The starting design was a 67-residue minibinder directed at an SCP domain-containing protein from Bacteroidota.

Target sequence: MSELEKEVIYEVNLFRSDPSAYAEKYIAPLAQYYDKKILHYPGDKSIMTQEGVSALRECVRFLKNASPAPIVYPDKLLTKAANDHQKDQSKTGRTGHIGKDRSDSKARIERYGKWQVRIAENIAYGNTSARQIVIFLLIDDGVKNRGHRANLLQADFKKIGVACGTHPRYSTMCVMDFAGGMENQ

Starting design: DDDAELDELIRLFYEYGVPLDPAVLHAMARNGTLSVERERLPDGSTRVTLSYTLDDDMVAVRITVPP

In silico complex, binder last:
């Protein structure tokens, strides 16, 4: 597991342990770096957003009342599934949850084991740090139902697999697969 | 009817500790992206899986119902 992959798992669990504190410490201060729809993320490239600062403010308000969620532990089987999709998209330059073989996250996870309770997948493109990955998934700019945020808060999840690597279009990507539990086949 | 059957499934999942949002599930059923799978396991129990797509993300939830 690479350093970035370990850092993503740590950051996800830091957020889950105290969502309100995470929002106040790491998300709310970014409001000052918005110029209309452009976010001038400190120490990185500027990013065009769809909603501007309003998505950030909605995120902070939402997380103010969010409950802590259990630790998600690294799982080798989920990591294999995440790695399959990361390798696929690293080669193809495609985006989204569907592999070149038409697999979805459920099919990829089921190659390696039996999942329990719930599964979901988050994918981040172009981020340079675990902190930026988690912040952007939480703000979830331009995503109506905030599905990536919901996955990060989901108390049903107990296991995570993370695979990060290069992407031809966005330079970097990370695939995060979550499950309530995993068993060998 | 189909709504009543889905409400029964949502209630069953809740009883097994997997809460679901009824408004979301009914919307997914209406737009044709909700699937329900049932698999008989070797011990006679039934595994029930609900799968749907929300914001282009695959979501799946699962319980096992005794015989």

The binder laid its third strand along the target, with Ala60 and Arg62 forming backbone hydrogen bonds to target Ile119 and Val117. Binder Thr49, Ala60 and Arg62 rested against target Trp115, and salt bridges joined binder Glu37 to target Lys106 and binder Arg62 to target Glu110. Further along, binder Asp55 and Asp57 reached target loop residues Asn145 and His97, respectively. All structures and binding effects described here are computed estimates awaiting experimental confirmation.

## Mutant 1: V18L/S51A

Once V18L/S51A was made, the predicted interaction with the target was undermined. Binder Val18, in a loop, had leaned on target Val117, while Ser51, in the second strand, had only grazed target Lys106. The mutant could not be placed reliably. Leucine may have been too long for the site, but neither replacement was isolated here.

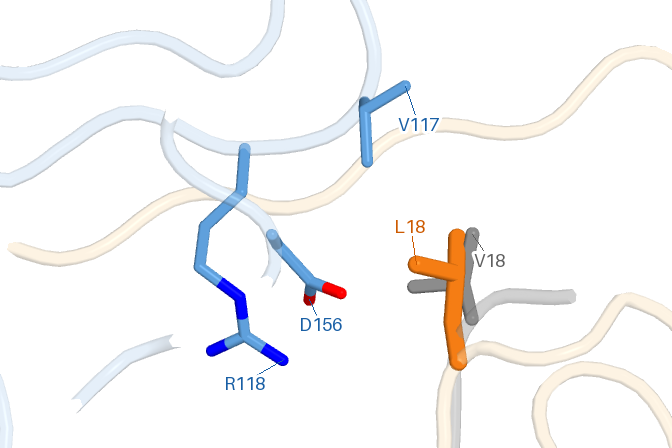
V18L near target Val117, Arg118 and Asp156, with the old side chain gray, the new one orange and target residues blue. Each close-up shows one of several predicted models, with close polar atoms joined by dashes; some don't hold up in repeat predictions, and the text doesn't count them.

## Mutant 2: E37W/A60S

For the binder carrying E37W/A60S, predicted association was strongly disfavored relative to the working design. No dependable pose emerged. Tryptophan removed the first-strand charge that had paired with target Lys106, and serine put a hydroxyl against nonpolar target Trp115 and Ile119. Either could have contributed.

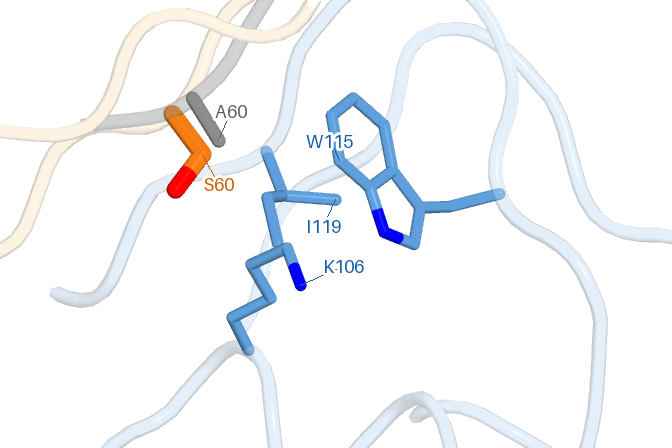
A60S with target Lys106, Trp115 and Ile119.

## Mutant 3: R47F/D55I

With R47F/D55I, the modelled complex seemed far more loosely bound. Its geometry was uncertain. Binder Arg47, in the second strand, had scarcely reached target Lys114, whereas Asp55 had touched target Val143 and hydrogen-bonded to Asn145. Isoleucine lacks the polar side chain for such bonding, a plausible but unproven cause.

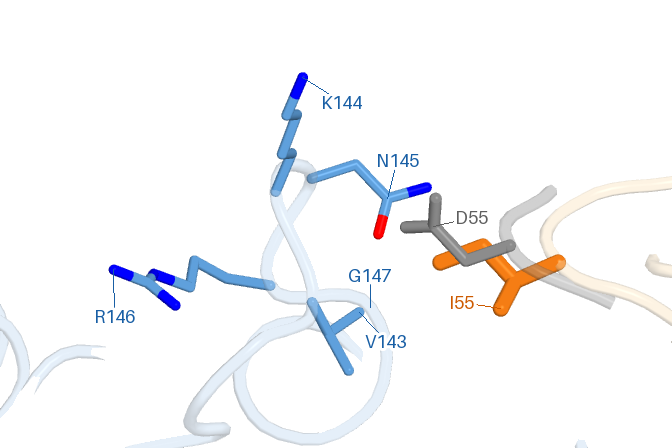
D55I beside target Val143, Lys144 and Asn145.

## Mutant 4: D56R/R62K

Introducing D56R/R62K lowered predicted binding. The mutant had no well-defined placement. Binder Asp56, in a loop, had only brushed target His97, but Arg62 had engaged both Glu110 and Trp115. Lysine keeps the charge without arginine's flat, multiply hydrogen-bonding tip, which may have mattered, as may the charge reversal at position 56.

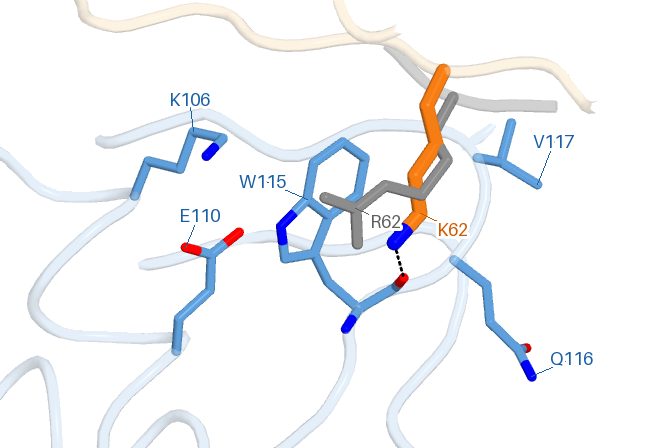
R62K among target Lys106, Glu110, Trp115 and Val117.

## Mutant 5: D57N/M58E

The D57N/M58E mutant was predicted to associate more readily than the working design. Binder Asp57 had hydrogen-bonded to target His97; Asn57 instead lay against Gly147 and bonded to Asn151. Met58 had made only glancing contacts, whereas Glu58 rested on target His97 and Asp104 and bonded to both the backbone and side chain of Ser105.

Binder Leu54 and Asp56 also gained backbone hydrogen bonds to target Asn145 and His97, respectively, while Asp55 lost its bonds to Asn145 and its contact with Val143. The new network apparently outweighed these losses and the proximity of Glu58 to acidic target Asp104 and Glu121. Both replacements were carried forward.

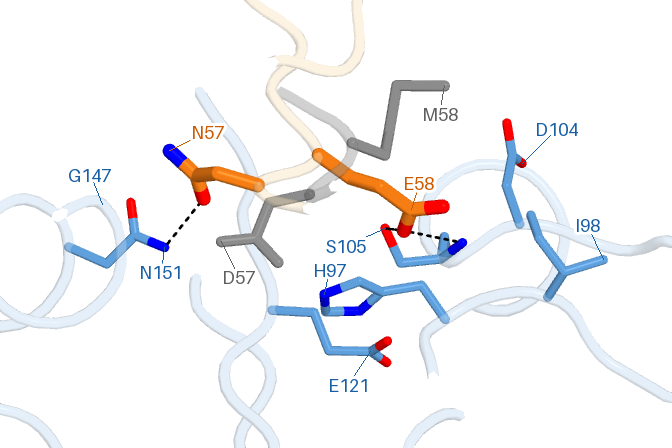
D57N/M58E with target His97, Asp104, Ser105, Glu121, Gly147 and Asn151.

## Mutant 6: P19D

The predicted grip of the P19D mutant on the target tightened. Binder loop residue Pro19 had by then retained only slight contact with target Arg118, and Asp19 restored a backbone hydrogen bond present in the starting design. No salt bridge appeared, so greater loop freedom may explain the gain. P19D joined the working design.

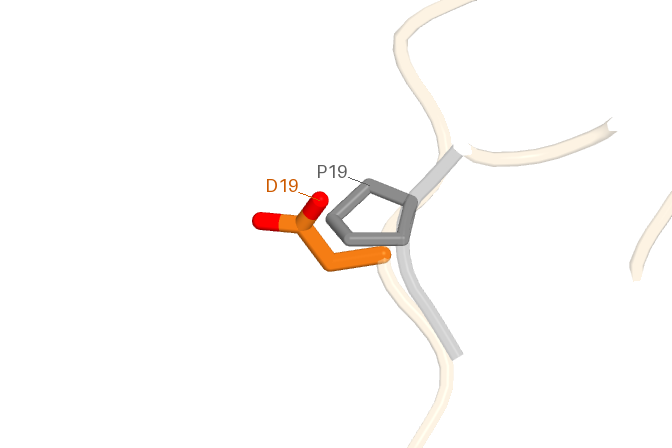
P19D, with no target residue near enough to be drawn.

## Mutant 7: N57L/E58Y

Once N57L/E58Y was made, the computed interaction was severely undermined. No reliable pose was found. Leucine could not reproduce the bond from binder Asn57 to target Asn151, and tyrosine put a bulky ring where Glu58 had bonded to target Ser105, probably disrupting this polar patch.

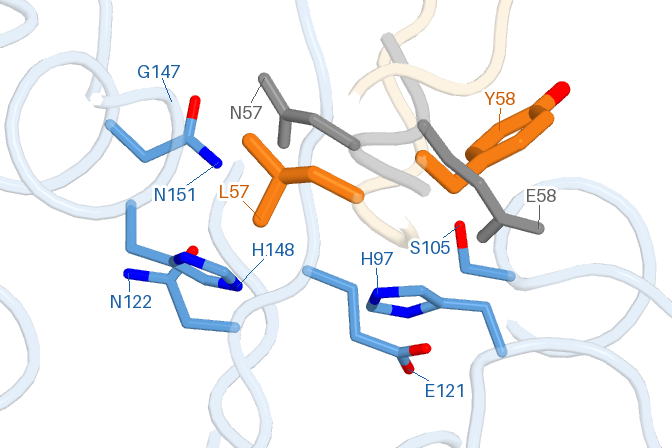
N57L/E58Y near target His97, Ser105, Gly147 and Asn151.

## Mutant 8: E37I/R62G

For the binder carrying E37I/R62G, predicted association was disfavored. The salt bridges to target Lys106 and Glu110 both vanished. Binder Gly62 kept the backbone pairing with Val117 but no longer covered Trp115. A new bond from binder Arg47 to the Trp115 backbone apparently did not compensate.

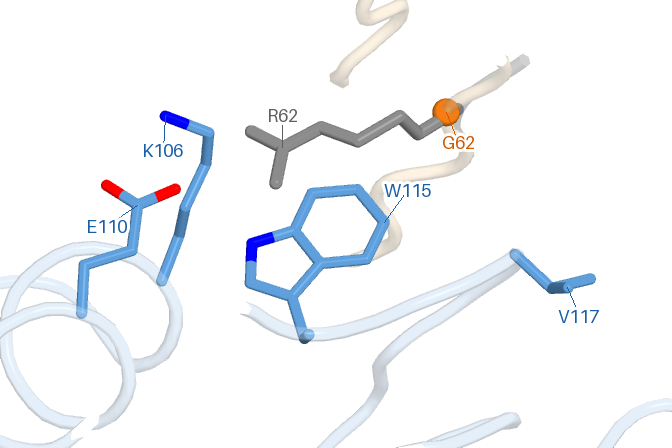
R62G with target Lys106, Glu110, Trp115 and Val117.

## Mutant 9: E58Y/R62E

With E58Y/R62E, the modelled complex seemed much more loosely bound. Its arrangement was unresolved. Tyrosine again displaced the glutamate that bonded to target Ser105, and binder Glu62 would have faced target Glu110 with a like charge. Their separate effects remained unknown.

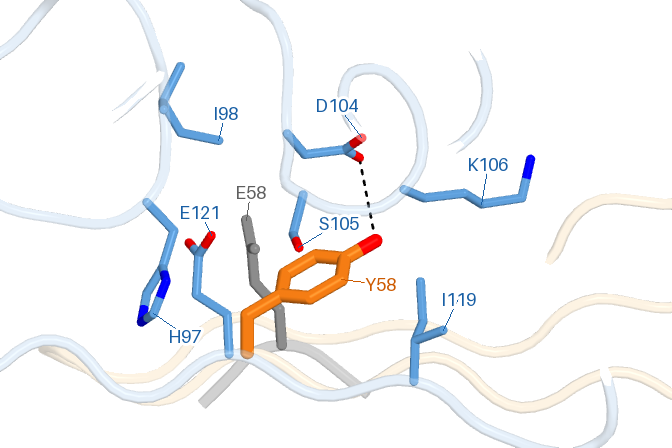
E58Y near target His97, Asp104, Ser105 and Glu121.

## Mutant 10: Y16R

Introducing Y16R left predicted binding essentially intact. Neither tyrosine nor arginine at this position in the binder's first helix made lasting contact with the target, consistent with the neutral result. The replacement was not adopted.

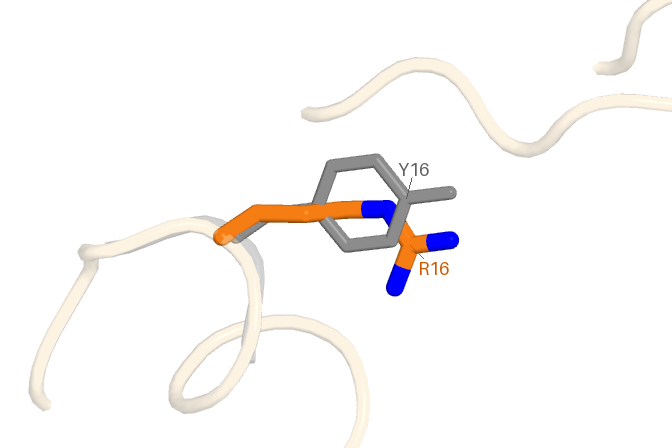
Y16R, with no target residue close enough to show.

## Mutant 11: E58K/A60S

The E58K/A60S mutant was predicted to associate less readily than the working design. Binder Lys58 formed a salt bridge with target Asp104 but lacked the Ser105 bonds and His97 contact, while Ser60 kept the contacts of alanine. Binder Asp55 regained its original contacts as Leu54 and Asp56 lost their backbone bonds and Asn57 left target Gly147. Hydrogen bonding at position 58 may thus have mattered more than charge complementarity, although A60S could have contributed.

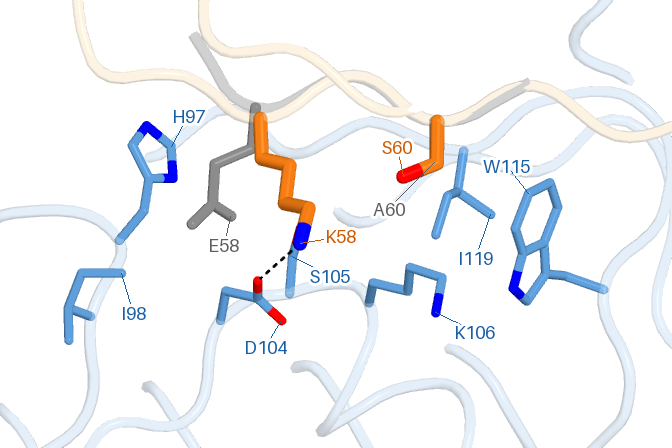
E58K/A60S with target His97, Asp104, Ser105, Trp115 and Ile119.

## Mutant 12: S51A

The predicted grip of the S51A mutant neither tightened nor loosened appreciably. Binder Ser51 had no persistent target contact, and alanine merely skimmed target Lys106. This pointed to V18L as the likelier liability in mutant 1, although the background had since changed. Ser51 was retained.

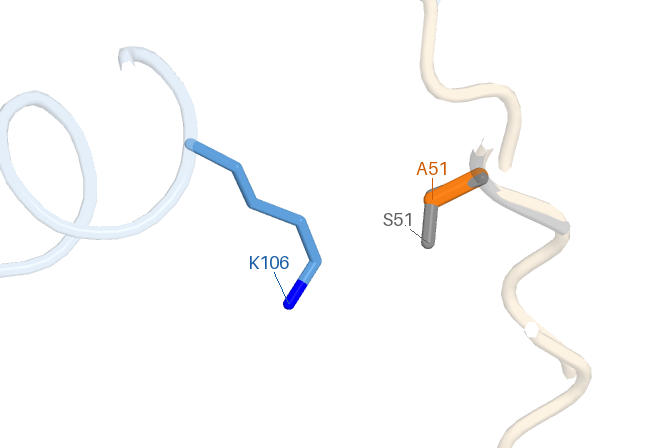
S51A beside target Lys106.

## Mutant 13: E37D/V59L

Once E37D/V59L was made, the predicted interaction was greatly undermined. Binder Asp37 lost the salt bridge to target Lys106, presumably because it was one methylene shorter. Leu59, like valine, touched the target only lightly, but the neighboring bonds rearranged: binder Asp55 and Asn57 gained bonds to target Asn145 and Gly147, respectively, and Leu54 lost its bond to Asn145. Either replacement could have been responsible.

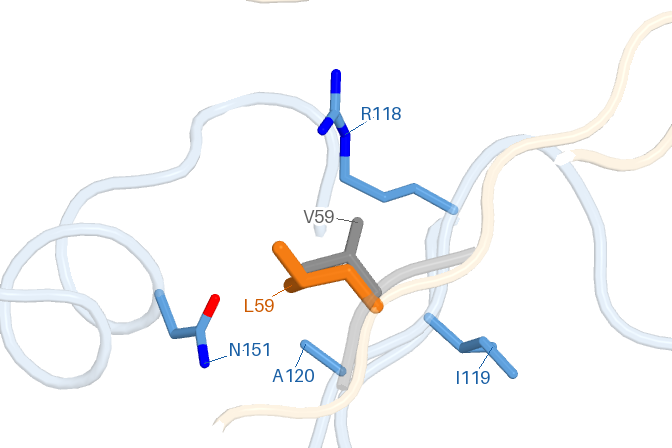
V59L near target Arg118, Ile119, Ala120 and Asn151.

## Mutant 14: N57L

For the binder carrying N57L alone, predicted association was strongly disfavored. Leucine lay against target Gly147 and His148 but could not hydrogen-bond to Asn151. Binder Asp55 again recovered its original contacts, and Leu54 lost its backbone bond. Nonpolar contact therefore seemed a poor substitute for the asparagine amide.

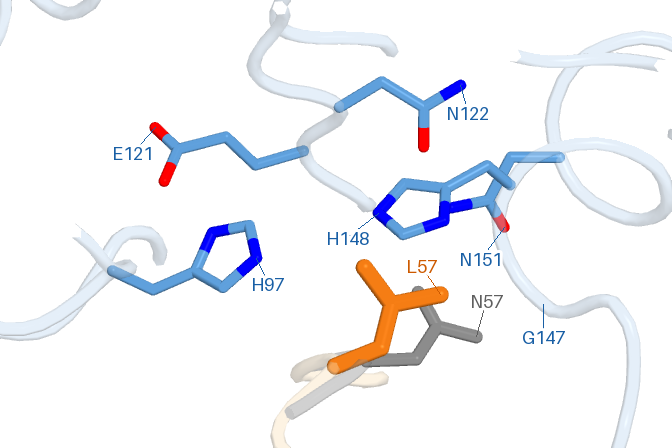
N57L with target His97, Gly147, His148 and Asn151.

## Mutant 15: Y16R/M28A

With Y16R/M28A, the modelled complex seemed more tightly bound. Neither position, in the binder's first and second helices, contacted the target steadily before or after, and binder Leu54 lost its bond to target Asn145, so the contacts did not explain the gain. Because Y16R alone had been neutral, M28A or the combination was implicated. Both were carried forward.

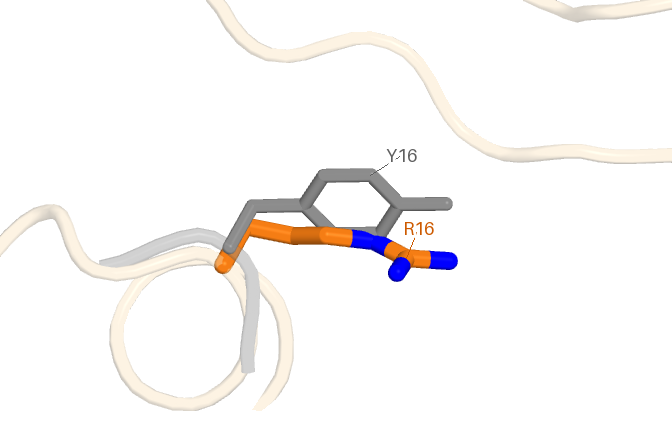
Y16R, shown without target residues because none lies close enough.

## Mutant 16: V18W/D55Y

Introducing V18W/D55Y sharply lowered predicted binding. No trustworthy pose remained. Binder Val18 had lightly touched target Val117, Arg118 and Asp156, and Asp55 had rested on Asn145. Large aromatic rings may have crowded either loop.

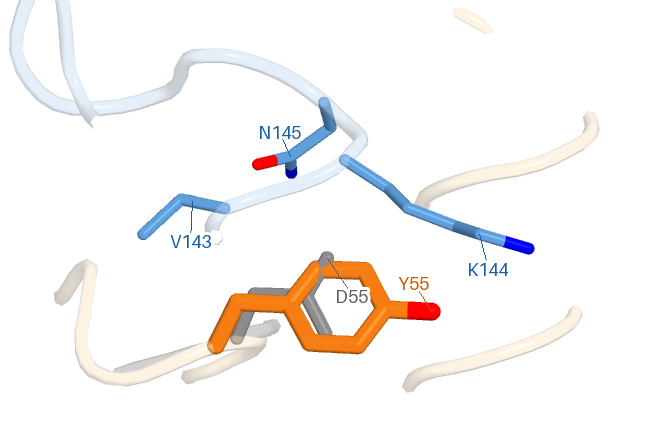
D55Y beside target Val143, Lys144 and Asn145.

## Final design and target preferences

The best design carried Y16R/P19D/M28A/D57N/M58E. It was predicted to bind far better than the starting design, with a confidently modelled interface.

Final design: DDDAELDELIRLFYERGVDLDPAVLHAAARNGTLSVERERLPDGSTRVTLSYTLDDNEVAVRITVPP

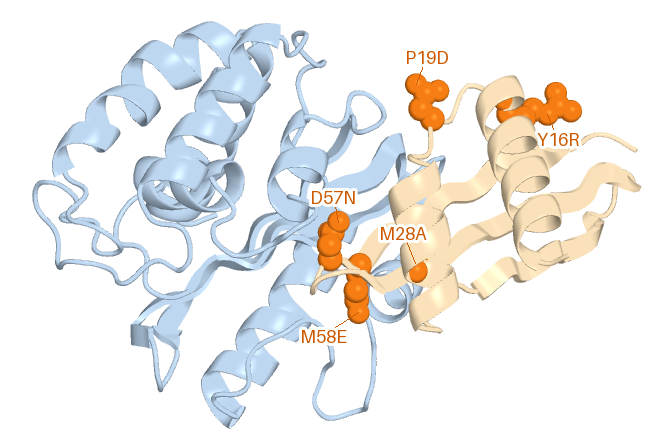
The final complex, with the target pale blue, the binder pale orange and side chains differing from the start as orange spheres.

The predictions favored a binder strand paired with target Val117 and Ile119, with Ala60 and Thr49 against target Trp115 and Val61 against Arg118. At one end, they favored arginine at binder position 62, reaching target Glu110 and Trp115, and a full-length glutamate at 37 for target Lys106. At the other, they favored hydrogen-bonding side chains: Asn57 for target Asn151, and Glu58 for Ser105 despite the nearby acids. Binder Asp19 added a backbone bond to target Arg118, and Asp56 added others to His97 and His148.

Leucine at binder position 57 was the clearest replacement to avoid. The predictions also disfavored larger hydrophobic residues at 18 and 55, tyrosine or lysine at 58, and loss of Glu37 or Arg62, although that evidence came only from paired replacements.